A phenylalanine on a short helix is the landmark of this site on transthyretin-like protein 46 from Toxocara canis. Beside it runs a loop rich in isoleucine and arginine. The binder is an 80-residue helical minibinder.

Target sequence: MKPLLLACLVVVATADVPKFAQSITTRSTGAKGTFLCGKNPAGDVKVRLFRNYTDEPNEILAFTTSSAVTGKFNLEGHTAGRSNGDIEPFIRIYHRCDMDPKKKDYRTFGIKFPKSFVSIGRIARKPYDIGTMNLEIIYPKEKHLKEFKEESVPNFDKLG

Starting binder sequence: GIEEQLKKFLSDEVLEKFIKMYEKYEDKLRAAKNDDELEEISDNMIQDVEIQVEEDGDDVEFNDELVMVIFAYIEEKINQ

The predicted pose of the binder on its target:
Amino acid sequence: MKPLLLACLVVVATADVPKFAQSITTRSTGAKGTFLCGKNPAGDVKVRLFRNYTDEPNEILAFTTSSAVTGKFNLEGHTAGRSNGDIEPFIRIYHRCDMDPKKKDYRTFGIKFPKSFVSIGRIARKPYDIGTMNLEIIYPKEKHLKEFKEESVPNFDKLG
Amino acid sequence: GIEEQLKKFLSDEVLEKFIKMYEKYEDKLRAAKNDDELEEISDNMIQDVEIQVEEDGDDVEFNDELVMVIFAYIEEKINQ
Repeated sequence: MKPLLLACLVVVATADVPKFAQSITTRSTGAKGTFLCGKNPAGDVKVRLFRNYTDEPNEILAFTTSSAVTGKFNLEGHTAGRSNGDIEPFIRIYHRCDMDPKKKDYRTFGIKFPKSFVSIGRIARKPYDIGTMNLEIIYPKEKHLKEFKEESVPNFDKLG
Repeated sequence: GIEEQLKKFLSDEVLEKFIKMYEKYEDKLRAAKNDDELEEISDNMIQDVEIQVEEDGDDVEFNDELVMVIFAYIEEKINQ
């Protein structure tokens, strides 16, 4: 039963039932771009979208890998079902450009982007375009990881 | 009312498209079992409006203010 139907007598917004529109805490964001390794598209570059800057597995909103053919990636995610719906938009990139193919280590760096790319609701309407990035370049605060640990994107959404 | 607030963002032509899209989703919206389901269906409707206006070449920005007005419109309409 939707108590909002019973609240029509108390104007649009009722004191007894939160208004649907005002209760929306879900936020979404996204990012897209193209990776190169030298002159060639960089495929299988791993990208995680995070709710905040902490790199915590529980804060992953989305995951994708770049196309081996074009180097392109596109991802978006949302905070539906999470206790904290706010987003400090951040992606972390994990790649192996110019690395020894016999080893499992990765180069990694993060990109923070403006909150203006965060949308209300589940659909990211303004994905942040990082442009074309050549991964031969060592970007600020780049780190080495001994390996990439696979993590499932957590599912807090009641709808699946 | 809320339709007048929509007119602050949408031309008469786009408003007509929006209202037709609402009518297309109305049965699903009214059948929503809880606020989470209502939110998802509302987001899908908004996305379909965005696709249509983009394909038609309309100059509309779906910023947070417009999106909140759309959620309020949906809430008002399904409670009638």

Binder helices 3 and 4 face the site. Their residues D35, L38, E39, F71 and E75 surround the phenylalanine, target F20, while binder D43, Q47, E50 and D64 follow the target loop from I120 to R125. All structures here are computed, so every effect on binding is a prediction, not a measurement.

Under R30D+S42R+D64V, the interface is predicted to become far weaker, and the binder has no reliable placement. Binder D64 originally hydrogen-bonds to the backbone of target I120, which a valine side chain cannot do. Arginine at binder position 42 may also crowd target F20, while R30 has no steady target contact to lose.

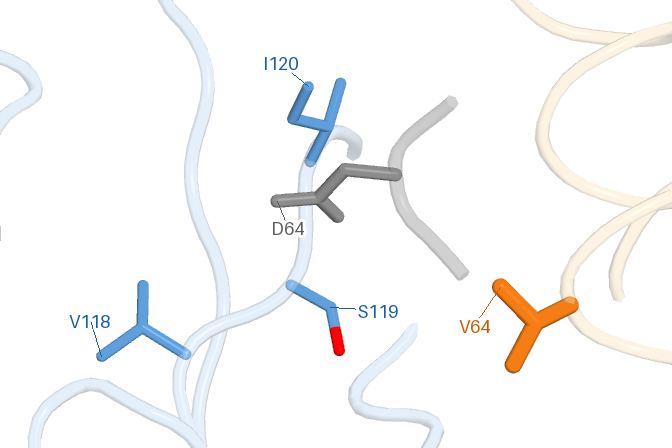
D64V overlaid on the earlier pose near target V118, S119 and I120, with the old side chain gray, the new one orange and target residues blue. In every panel, a dashed line is a polar contact in that particular model; the discussion ignores those that don't recur across predictions.

With D36M+I46Q, the binder is expected to hold the target far less firmly, and its position becomes uncertain. Methionine cannot keep the salt bridge from binder D36 to target K158. Binder I46 only grazes target R125, so a polar glutamine there may instead disturb the binder's own packing.

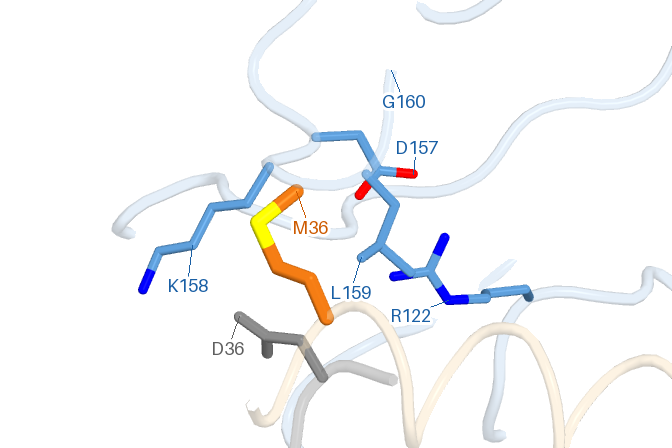
D36M overlaid on the earlier pose near target R122, K158 and L159.

Once L29F+S42A is introduced, the modeled interaction weakens and no dependable pose emerges. Binder L29 has no lasting contact with the target and S42 only brushes target F20, so the contacts leave this loss unexplained.

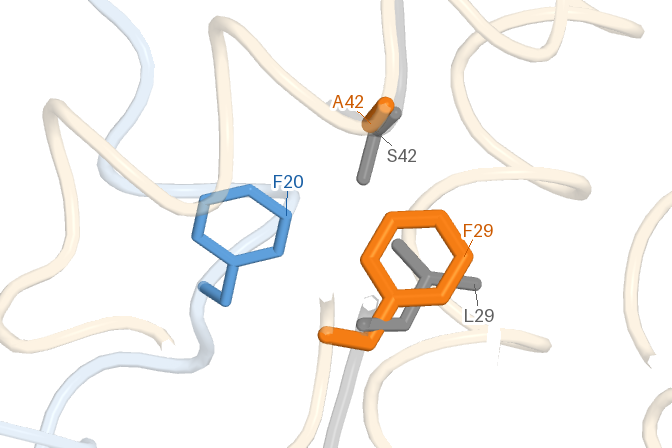
L29F+S42A with target F20.

Predicted binding after F62L is on par with that of the starting design, which is kept. The backbone of binder L62 hydrogen-bonds to target R125, whose salt bridge with binder E50 gives way to one with D64. Binder E40 leaves target L159, and the gains and losses appear to cancel.

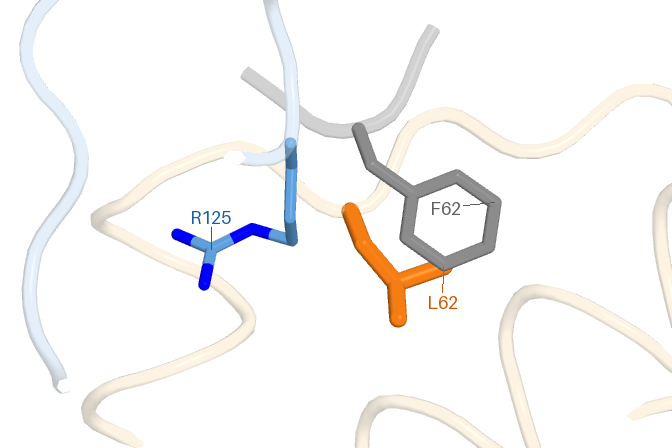
F62L beside target R125.

Under F71Y+A72M, the computed interface becomes stronger, and both mutations are carried forward. Binder Y71 keeps the ring's contacts with target F20, A21 and I24 and also reaches I120. Binder M72 lies against target P18, where alanine only skimmed A21. Both larger side chains plausibly cover more nonpolar surface, but their contributions cannot be separated.

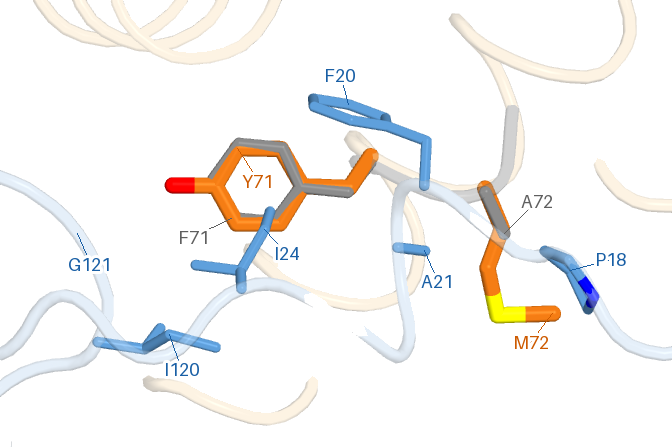
F71Y+A72M among target P18, F20, A21, I24 and I120.

With D35Y, the binder is predicted to grip more firmly, and this variant becomes the best design so far. Aspartate touches only target F20, whereas tyrosine spreads across K19, F20 and S23. A broad aromatic ring probably suits this face of the target helix better than a short, charged side chain.

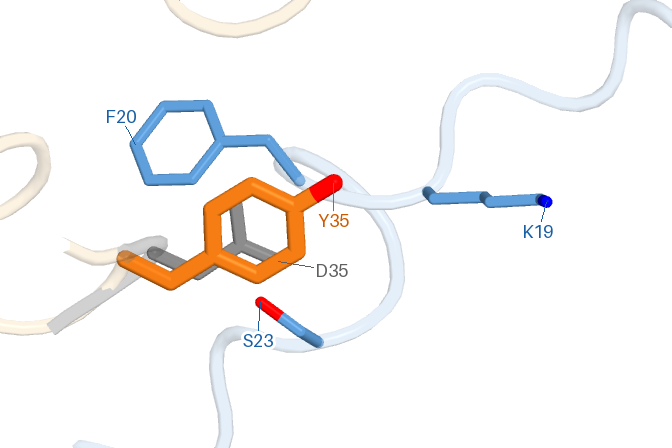
D35Y against target K19, F20 and S23.

Once E65L is introduced, the predicted interaction weakens sharply. Binder E65 rests against target C8, but leucine finds no steady partner. The binder shifts, separating its E40 from target L159 and its D64 from target S119, so the damage seems to spread beyond the mutated position.

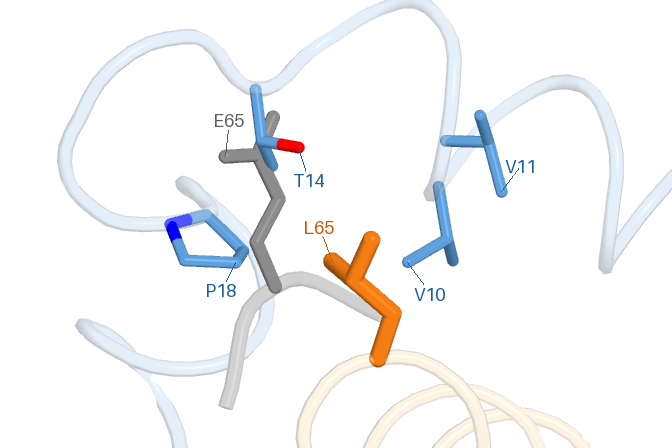
E65L near target V10, V11, T14 and P18, with the earlier binder overlaid on the new pose.

Modeled binding after E50D+E55S+E61D matches that of the best design so far, and the variant is set aside. The shorter aspartates give up salt bridges from binder position 50 to target R125 and from 61 to target K126, while position 55 stays out of contact. These bridges may be worth little, as is common for ion pairs exposed to water.

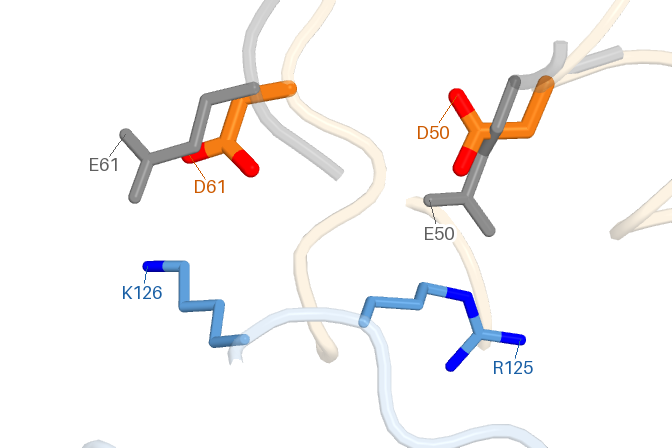
E50D+E61D near target R125 and K126.

Under Y35D+Q47H+Y71F, the interface is expected to become much weaker. Binder position 35 loses target K19 and S23, and position 71 loses target I120, while H47 meets target I123 just as glutamine does. The lost contacts point toward the two tyrosines, although this variant isolates neither.

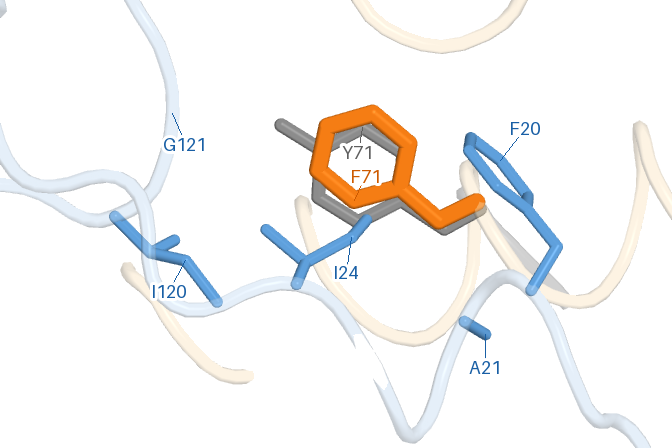
Y71F among target F20, A21, I24 and I120.

With Q5K+D36E+Y71M, the modeled binder holds the target less firmly. Binder M71 still touches target F20 and I24 but misses A21 and I120, and neither K5 nor E36 makes a steady target contact. A likely reading is that a flexible chain fills the space at 71 less well than a flat ring.

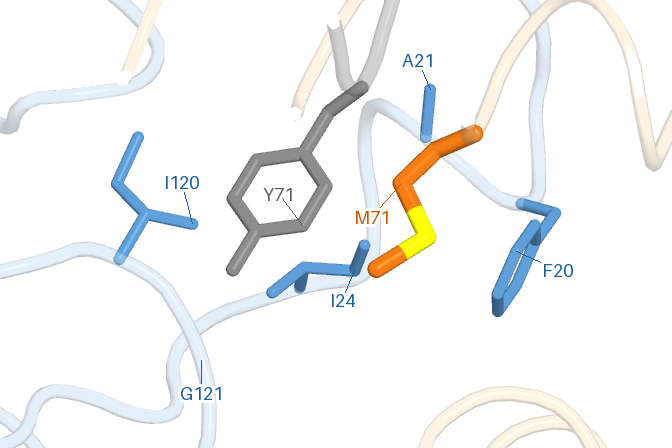
Y71M among target F20, A21, I24 and I120.

Once E37M is introduced, the predicted interaction persists essentially unaltered, and the mutation is not kept. Binder E37 only grazes target L159 and methionine finds no partner, so the added hydrophobic surface apparently goes unused.

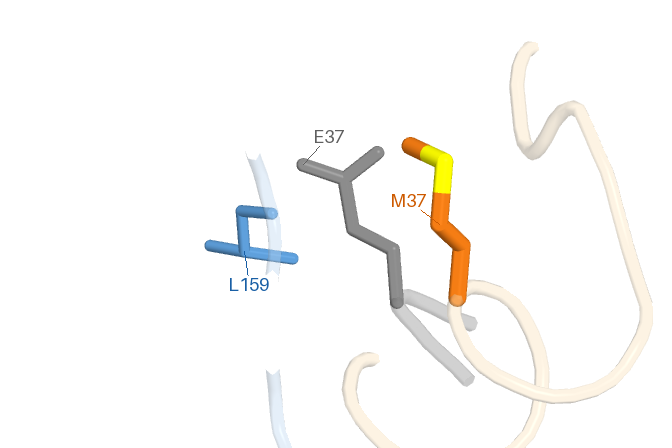
E37M near target L159.

Computed binding after E37G+E39R+E40N is far worse than that of the best design so far. Binder E39 hydrogen-bonds to target T26 and pairs with R122; arginine loses both links and bonds to the backbone of target S23. Binder N40 gains a hydrogen bond to target R122, but the pose shifts and binder D43 loses its bond to that residue's backbone. Removing acids near a target arginine is probably costly, and glycine may also loosen the helix.

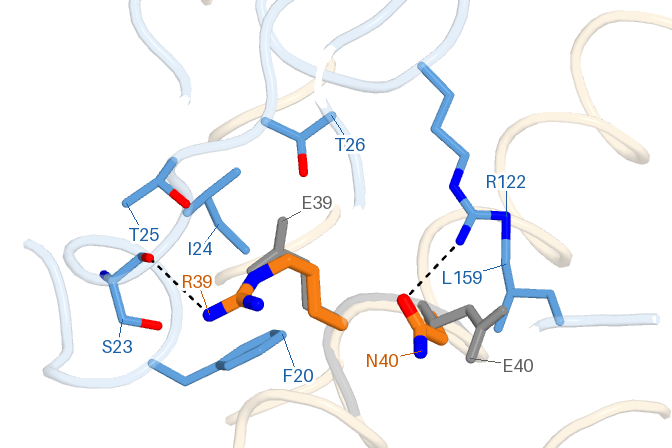
E39R+E40N near target F20, S23, T26, R122 and L159, with the earlier binder overlaid on the new pose.

Under E37K, the modeled interface becomes neither stronger nor weaker, so glutamate stays. Lysine makes no steady contact with the target. Tolerance of both methionine and a reversed charge suggests that binder position 37 lies outside the working interface.

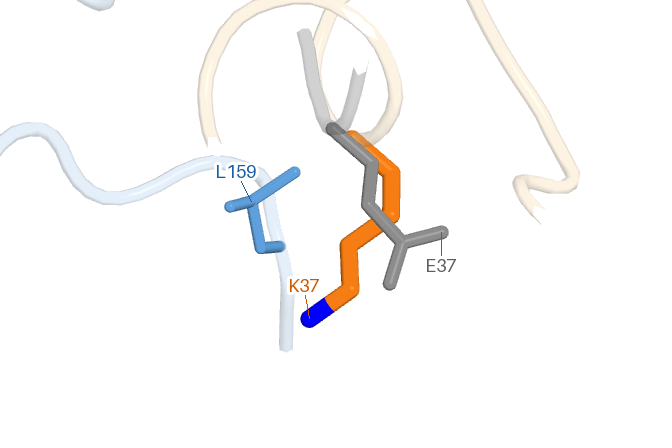
E37K near target L159.

With L38M+F62G, the binder is expected to hold on less firmly. Binder M38 still meets target F20 and position 62 still skims target R125, but packing against target S119, R125 and L159 is lost elsewhere. Glycine may slacken the binder's loop, or methionine may fit less snugly than leucine.

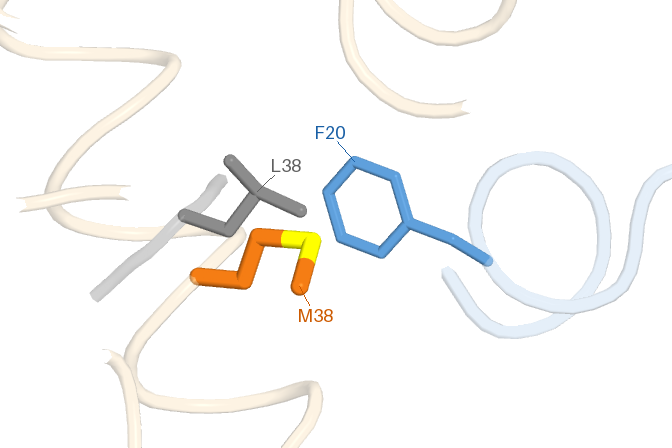
L38M against target F20.

Once Q47H+E50D+E61D is introduced, the predicted interaction strengthens, and all three mutations are carried forward. Binder H47 keeps the contact with target I123, while the aspartates again forfeit their salt bridges. Elsewhere, binder D36 and D43 settle against target L159 and G121, respectively, and the backbone of binder F62 bonds to target R125. Because the same aspartates are neutral alongside E55S, histidine is the likeliest contributor, though it is never tested alone.

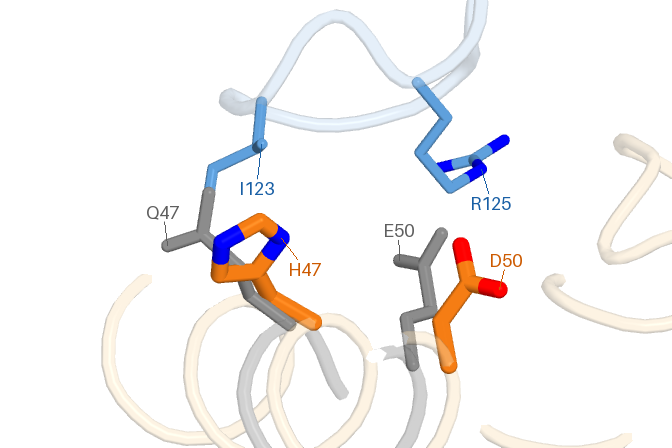
Q47H+E50D beside target I123 and R125.

Predicted binding after Y35I is worse than that of the best design so far. Isoleucine keeps target F20 but loses K19 and S23, and binder E75 loses its hydrogen bond to the backbone of target K19. Hydrophobicity alone seems insufficient without the reach of tyrosine.

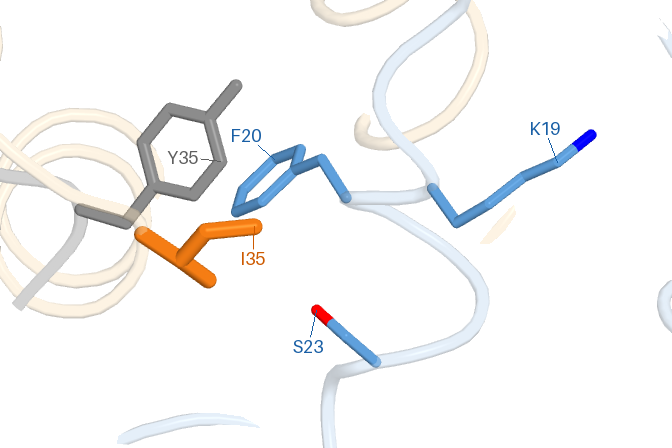
Y35I near target K19, F20 and S23.

Under Y35D, the computed interface becomes weaker. Contact again shrinks to target F20 alone, and binder E39 loses its salt bridge to target R122. This single reversion supports the view that the tyrosine earns its place by spanning the target helix.

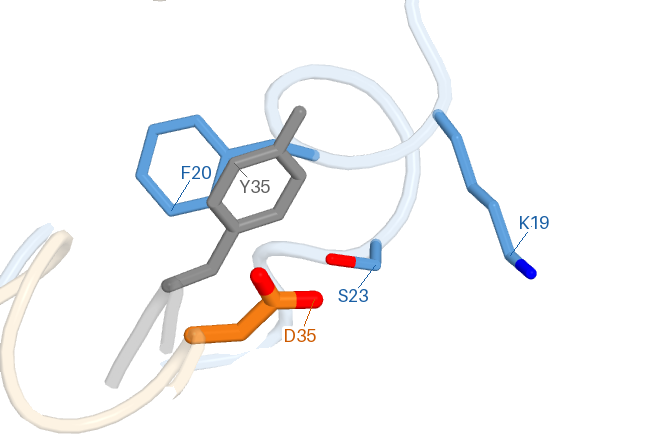
Y35D near target K19, F20 and S23.

With L38G, the binder is predicted to hold the target far less firmly. Glycine has no side chain to replace leucine against target F20. The pose shifts, and binder Y35, D36 and E39 lose target S23, L159 and F20, respectively. Leucine probably both cradles the target's ring and steadies binder helix 3.

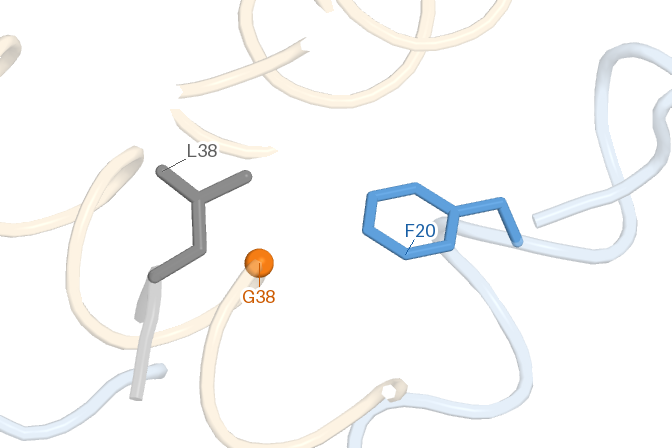
L38G beside target F20.

The best design overall carries D35Y+Q47H+E50D+E61D+F71Y+A72M. Its predicted binding is far better than that of the starting design, and its interface is modeled with confidence.

Final binder sequence: GIEEQLKKFLSDEVLEKFIKMYEKYEDKLRAAKNYDELEEISDNMIHDVDIQVEEDGDDVDFNDELVMVIYMYIEEKINQ

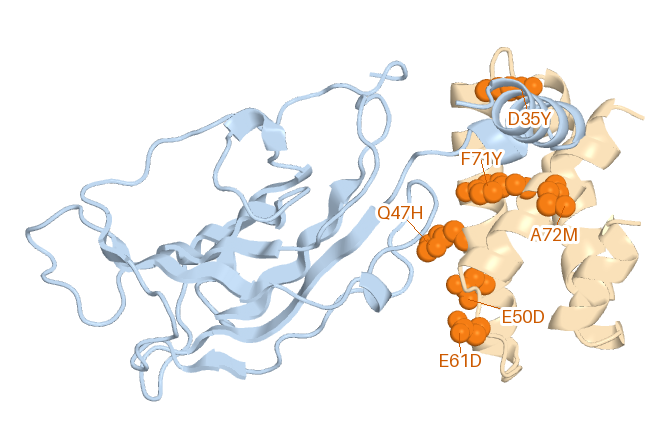
The final complex, with the target pale blue, the binder pale orange and the side chains that differ from the start as orange spheres.

The predictions favor a binder that encloses target F20 with large side chains: tyrosine at 35 to span target K19 to S23, leucine at 38 against the ring, and tyrosine at 71 to bridge across to target I120. Histidine at 47, against target I123, and methionine at 72 both belong to improved variants, although neither is isolated and M72 is not among the final interface contacts.

Around this core, the models favor acidic side chains with specific partners. Binder E39 engages target T26 and R122, D43 the backbone of target R122, D64 target R125 and the I120 backbone, and E75 the target backbone from K19 to A21. Binder position 37 and the salt bridges from 50 and 61 appear dispensable. The changes to avoid are smaller side chains at 35, glycine at 38 and leucine at 65 and, on the less certain evidence of combined mutations, replacing Y71 or removing the acids at 39, 40 and 64.